# Nanobody variants against the UPF0213 protein JT31_14965

The target is JT31_14965, a UPF0213 protein from Gammaproteobacteria, and the sequence used may be one domain of it. Its site consists of beta strands, flanking helices and neighbouring loops.

Target sequence: MTSWYLYLIRCTDNRLYTGITTDVERRFAQHQAGKGAKALRGKGELALVFSQAVGDRSLALRAEYRIKQLSKAEKERLVGGKMPLEDLLASLQGKTR

Starting nanobody (VHH, 121 residues): EVQLLESGGGLVQPGGSLRLSCAASGFTVGLYVMSWVRQAPGKGPEWVSGISGGDGTTYYAASVKGRFTISRDNSKNTLYLQMNSLRAEDTAVYYCARAMILNPKSGKYPRGQGTLVTVSS

Predicted structure:
Amino acid sequence: MTSWYLYLIRCTDNRLYTGITTDVERRFAQHQAGKGAKALRGKGELALVFSQAVGDRSLALRAEYRIKQLSKAEKERLVGGKMPLEDLLASLQGKTR
Amino acid sequence: EVQLLESGGGLVQPGGSLRLSCAASGFTVGLYVMSWVRQAPGKGPEWVSGISGGDGTTYYAASVKGRFTISRDNSKNTLYLQMNSLRAEDTAVYYCARAMILNPKSGKYPRGQGTLVTVSS
């Protein structure tokens, strides 16, 4: 069965784009060719700087939303291994109250 | 100061094998997306393989899938590329890089000086 991945792409202007996919290799190639997300078109060279399996589509969508709400500094901590994605995933699957 | 040093290249006949090493310093290999990129004579660079930080999920270009294996040894802070069933079109300078970049034109992402692999009968 298909696992979903959360990934971050760094643009030449140093901004970080967050996405999810079932096939990181294919999706990143689409972005680099200008056939992916509109936000990444015309952004020059792209670098995949984070990729990790998340689980099913529902969890991946929730993780994507939460990561997109992070500040740039927080996303850099994720990229550099200073903020484990597992902690965020556990909070999304745990008791919400 | 981030440094990457590739080694293990050489001359090998078609069908042969080589193992490339990339010794890293100034950062922890296991925390970052790492990749191998190659550049054949007279051509632009081509991404070969990548490995994610943390969980170690591996990725391969279609041209090498099934023949090459990326791995790392975090205790030695070293990235590896096992290359089997080598073909003439695998001839290139191989670089390791701290990012998965399809077109590594910029010096923004650390990479080493490269190691030459020549596959020739």
């Amino acid at each position: 069965m298909t696992s979903w991945y959360l990934y971050l792409i760094r643009c030449t202007d140093n901004r970080l784009y967050t996405g999810i996919t079932t096939d990181v290799e294919r999706r990143f190639a689409q972005h680099q060719a200008g056939k992916g997300a509109k936000a990444l078109r015309g952004k020059g060279e792209l670098a995949l700087v984070f990729s990790q399996a998340v689980g099913d589509r529902s969890l991946a969508l929730r993780a994507e939303y939460r990561i997109k709400q992070l500040s740039k500094a927080e996303k850099e901590r994720l990229v550099g291994g200073k903020m484990p994605l597992e902690d965020l995933l556990a909070s999304l699957q745990g008791k919400t109250r | 100061e981030v440094q990457l040093l590739e080694s293990g290249g050489g001359l090998v006949q078609p069908g042969g094998s080589l193992r490339l090493s990339c010794a890293a310093s100034g950062f922890t290999v296991g925390l970052y997306v790492m990749s191998w990129v190659r550049q054949a004579p007279g051509k632009g660079p081509e991404w070969v393989s990548g490995i994610s930080g943390g969980d170690g999920t591996t990725y391969y270009a279609a041209s090498v899938k099934g023949r090459f294996t990326i791995s790392r040894d975090n205790s030695k802070n070293t990235l590896y590329l096992q290359m089997n069933s080598l073909r003439a079109e695998d001839t290139a300078v191989y670089y390791c890089a701290r990012a998965m970049i399809l077109n590594p034109k910029s010096g923004k992402y650390p990479r080493g000086q490269g190691t030459l692999v020549t596959v020739s009968s």

All structures and binding outcomes here come from computational prediction, not measurement. Numbering is sequential along each chain and follows no antibody scheme. Each variant is built on the template, the best design so far. Residues belong to the nanobody unless assigned to the target.

## CDR1 at the target's strand and loop

V33F is predicted to be harmful. Val33 rests against target Val49 and Phe50, whereas the phenylalanine variant cannot be placed reliably on the target. The ring may be too bulky for this spot, and the starting design remains the template.

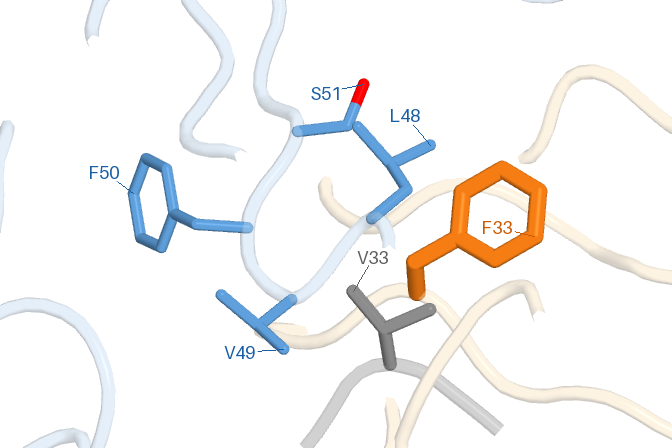
V33F, with the old side chain in gray, the new one in orange and target Leu48, Val49, Phe50 and Ser51 in blue. In every panel, a dashed line is a polar contact in that particular model; only those that persist from model to model count as bonds in the text.

Y32Q is predicted to be very helpful. Tyr32 only grazes target Gly80, while Gln32 hydrogen-bonds to the backbone of target Val79 and lies against Gly81. A slender amide probably suits this exposed backbone better than a ring does. Elsewhere, Val33 gains target Leu48 and Ser51, and Gly53 forms a backbone hydrogen bond with that serine, although Asp55 and Tyr59 each lose a hydrogen bond. The variant becomes the template.

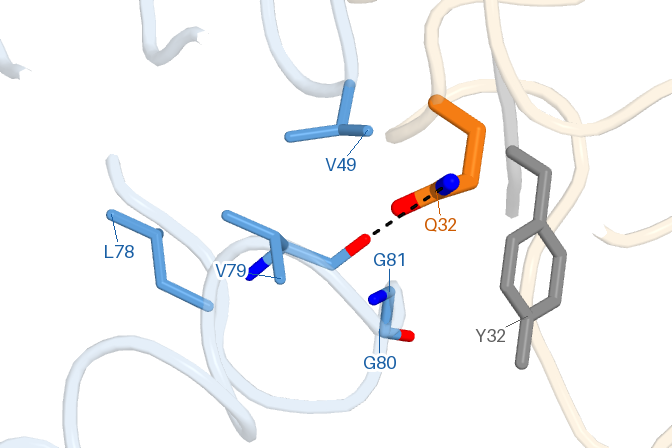
Y32Q beside target Val79, Gly80 and Gly81.

## The CDR loops around the site

For T28S+I101P, the predicted effect is harmful. Residue 28 skims target Gly81 as either threonine or serine. Ile101 sits against target Glu45 and Ala47, but proline keeps only a faint contact with target Leu46, and Leu102 loses target Ala29. The contacts point toward the proline, though neither mutation is tested alone. Both are dropped.

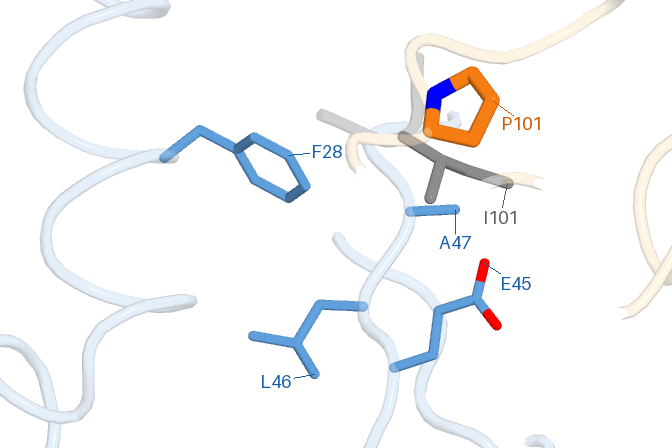
I101P with target Phe28, Glu45, Leu46 and Ala47.

Y59W+K105R is predicted to be helpful, and both mutations are carried forward. In the template, Tyr59 contacts target Glu25; Trp59 also reaches target Val24 and Leu48, plausibly covering more nonpolar surface. Residue 105 bonds to target Glu45 through its backbone with either side chain, and Asp55 gains contact with target Ala53. The visible change is mostly at position 59, but the pair shares the credit.

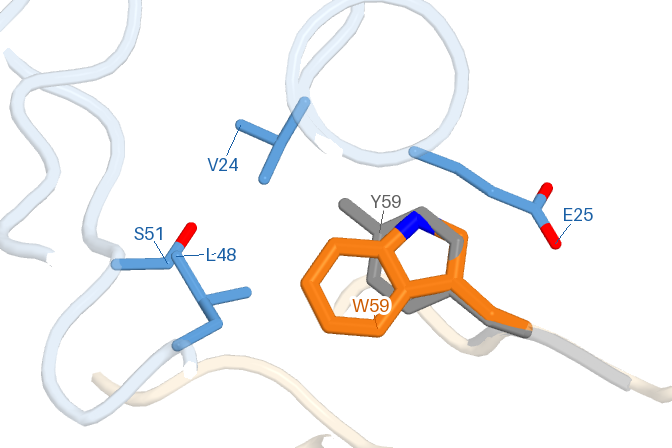
Y59W near target Val24, Glu25, Leu48 and Ser51.

The prediction for I101F is that it is harmful. Phenylalanine keeps the isoleucine's contact with target Ala47 but loses Glu45. Farther off, Gln32 gains target Gly80, while Thr28 loses a backbone hydrogen bond to target Gly81. A branched aliphatic chain may fit here better than a flat ring, and Ile101 stays.

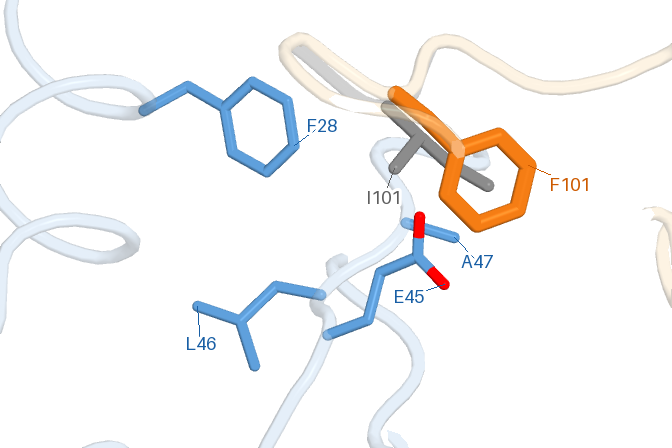
I101F alongside target Phe28, Glu45, Leu46 and Ala47.

G26R is predicted to be harmful and is not kept. Glycine and arginine both make only marginal contact with target Lys82, but the variant loses the backbone bond from Thr28 to target Gly81 and the contact of Leu31 with target Pro84. CDR1 may need glycine's flexibility, or a positive charge may be unwelcome near the lysine.

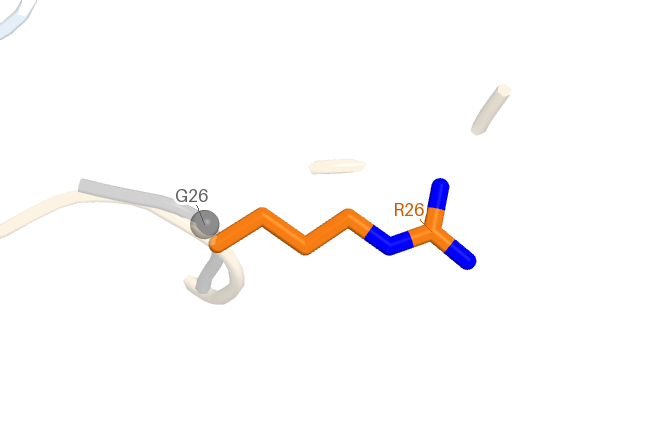
G26R, with no target residue close enough to be drawn.

S106T is predicted to be harmless, with no clear gain. Ser106 brushes target Glu45, and threonine forms a hydrogen bond to it. Such a bond may do little more than replace one to water. The template is unchanged.

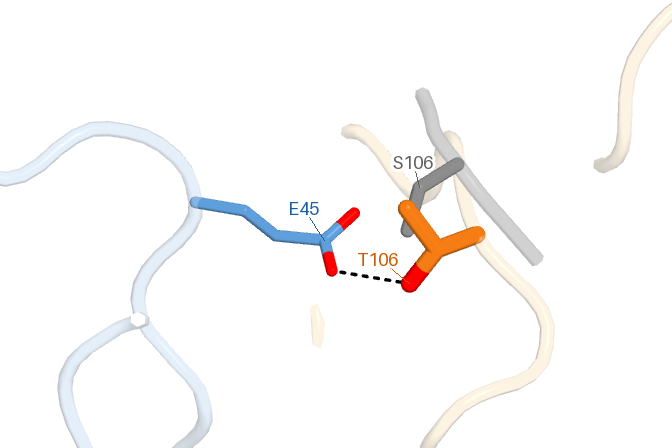
S106T next to target Glu45.

Together, G53S+I101P are predicted to be very harmful. Ser53 retains the glycine's backbone pairing with target Ser51 and adds another hydrogen bond to that backbone. Pro101, however, trades the isoleucine's packing for glancing contacts with target Leu46 and Ala47. Leu31 also loses its backbone bond to target Gln52, and Asp55 its packing against target Tyr5 and Ala53. Either mutation could distort its loop, and neither is retained.

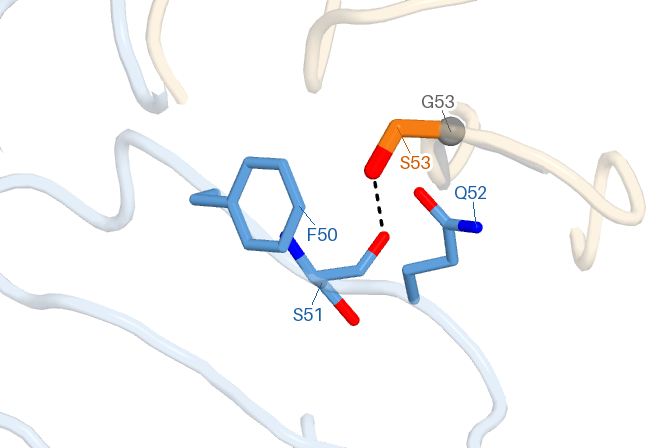
G53S with target Phe50, Ser51 and Gln52.

## CDR3 and CDR2 along the target's strands

M100G is predicted to be very harmful. Met100 lies against target Phe28 and Leu48 and pairs its backbone with that of the leucine. With glycine, no dependable binding arrangement emerges. The methionine stays, and probably acts as a hydrophobic anchor that also steadies CDR3.

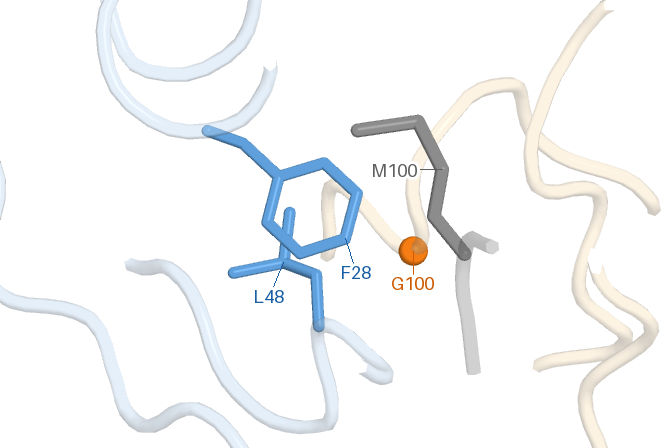
M100G beside target Phe28 and Leu48.

D55E, a conservative mutation, is predicted to be helpful. Asp55 hydrogen-bonds to target Tyr5 and touches both it and target Ala53. Glu55 keeps that packing, adds target Gln52 and bonds to the backbone of target Ala53, although the hydrogen bonds from residues 55 and 57 to the tyrosine disappear. Since the charge is the same, extra reach is the likely benefit. Glu55 joins the template.

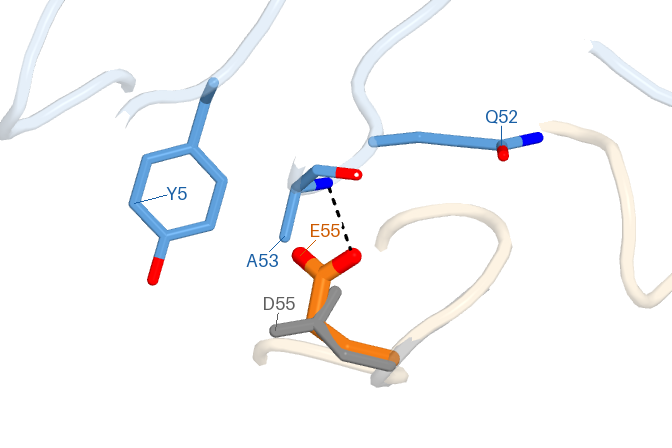
D55E among target Tyr5, Gln52 and Ala53.

Q32T+M100G has a strongly harmful predicted effect and is discarded. The hydrogen bond from Gln32 to target Val79 is gone, as is the hold of Met100 on target Phe28 and Leu48. Neither replacement makes a stable contact, and the nanobody sits differently on the target. M100G is very damaging on its own, so the share due to Q32T is unknown.

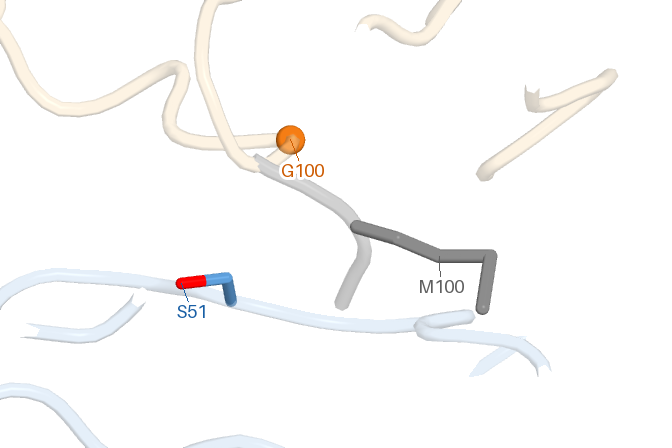
M100G near target Ser51, with the old binder laid onto the new pose.

## Nonpolar contacts across the interface

T28Y+L31W is predicted to be helpful. Leu31 contacts target Gly81, whereas Trp31 spreads across target Gly81, Lys82, Met83 and Pro84 and preserves the backbone bond to target Gln52. Tyr28 makes a backbone hydrogen bond with target Gly81, which Thr28 only grazes in this comparison. Broader coverage of the loop may explain the gain, but the two effects cannot be separated. Both mutations enter the template.

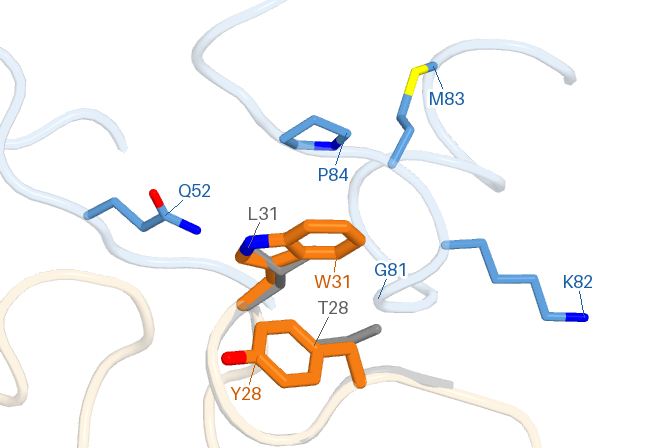
T28Y+L31W with target Gln52, Gly81, Lys82, Met83 and Pro84.

With L102Q, the predicted outcome is harmful. Leu102 leans on target Phe28 and Ala29; glutamine keeps the phenylalanine but exchanges the alanine for target Gln32. A polar amide presumably matches this nonpolar patch of helix less well, and leucine is retained.

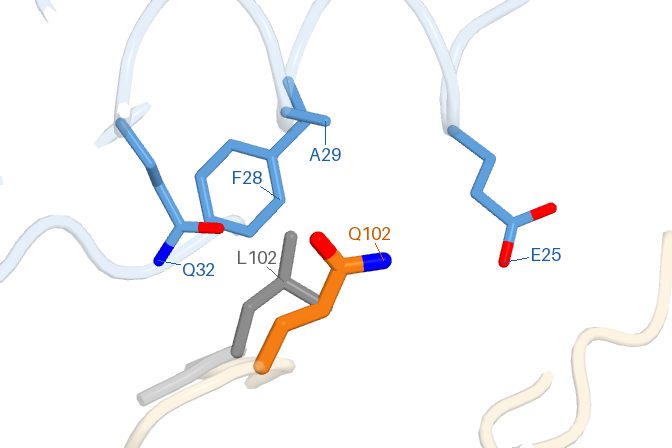
L102Q near target Glu25, Phe28, Ala29 and Gln32.

R98Q+L102W is predicted to be harmful, leaving the template as it is. Gln98 preserves the arginine's hydrogen bond to the backbone of target Gly80. Trp102 keeps target Phe28 and swaps target Ala29 for Glu25 and Leu48, while Met100 loses its contact with that phenylalanine. The large ring may crowd the methionine, though the lost charge at position 98 could also matter.

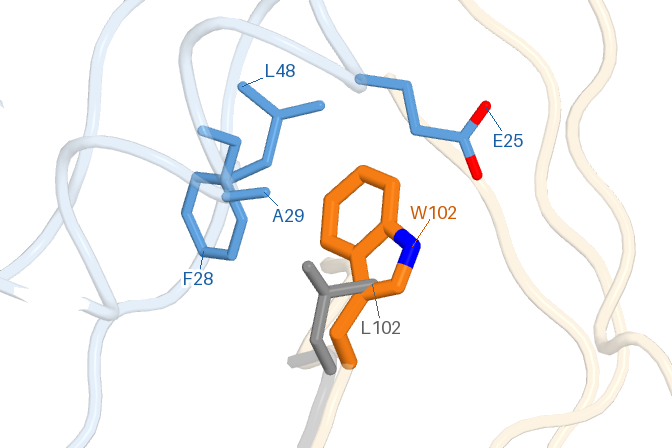
L102W alongside target Glu25, Phe28, Ala29 and Leu48.

V33L is predicted to be harmless but no improvement, so valine stays. Leucine holds target Leu48, Val49 and Phe50 but gives up Ser51. Trp59 shifts from target Leu48 to Ser51, Trp31 loses its bond to target Gln52, and Glu55 loses target Tyr5. The contacts do not explain why these losses cost so little.

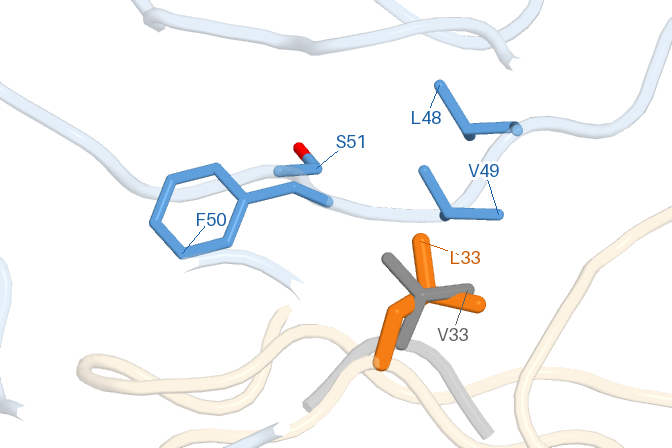
V33L against target Leu48, Val49, Phe50 and Ser51.

W59Y+R98L is predicted to be very harmful and is set aside. Returning to Tyr59 gives up target Val24 and Leu48, leaving only Glu25. Leu98 cannot make the arginine's hydrogen bond to target Gly80 and scarcely reaches target Val49. Glu55 also loses target Gln52. Both reduced packing and the missing hydrogen bond may contribute.

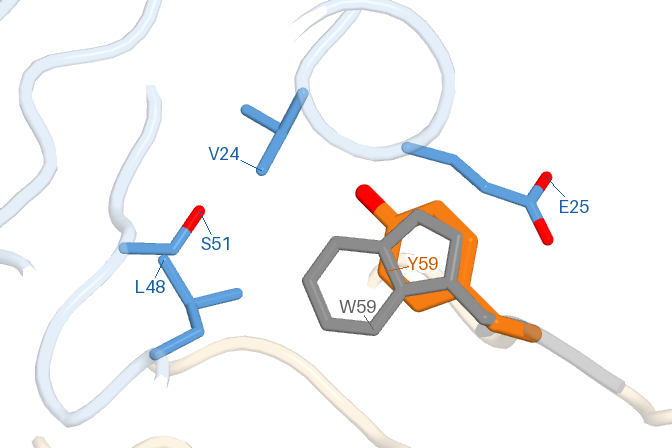
W59Y with target Val24, Glu25, Leu48 and Ser51.

## The whole interface

The best design carries T28Y+L31W+Y32Q+D55E+Y59W+K105R. It is predicted to be far better than the starting nanobody, and its interface is modelled with confidence.

Final sequence: EVQLLESGGGLVQPGGSLRLSCAASGFYVGWQVMSWVRQAPGKGPEWVSGISGGEGTTWYAASVKGRFTISRDNSKNTLYLQMNSLRAEDTAVYYCARAMILNPRSGKYPRGQGTLVTVSS

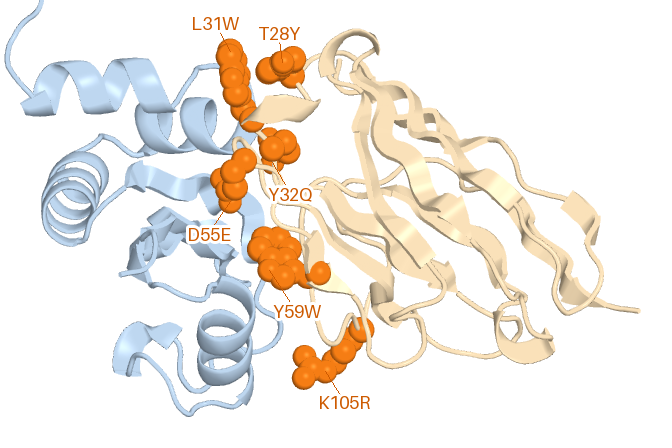
The final complex, with the target in pale blue, the nanobody in pale orange and side chains that differ from the start as orange spheres.

The predictions favor a nonpolar centre: methionine at 100 against target Phe28 and Leu48, isoleucine at 101, leucine at 102, and valine or leucine at 33 along the target's strand. Around it, they favor polar side chains long enough to reach the target's backbone, namely Gln32, Glu55 and probably Arg98. Broad aromatic rings appear to suit the flanks, with Trp31 and Tyr28 at the loop around target Gly81 and Trp59 by target Val24, although each is supported only as part of a pair.

The predictions argue most strongly against glycine at 100. They also disfavor phenylalanine at 33 or 101, glutamine at 102 and arginine at 26, and, on paired evidence only, proline at 101 and tryptophan at 102. An added hydrogen bond, as at 106, does not by itself promise better predicted binding.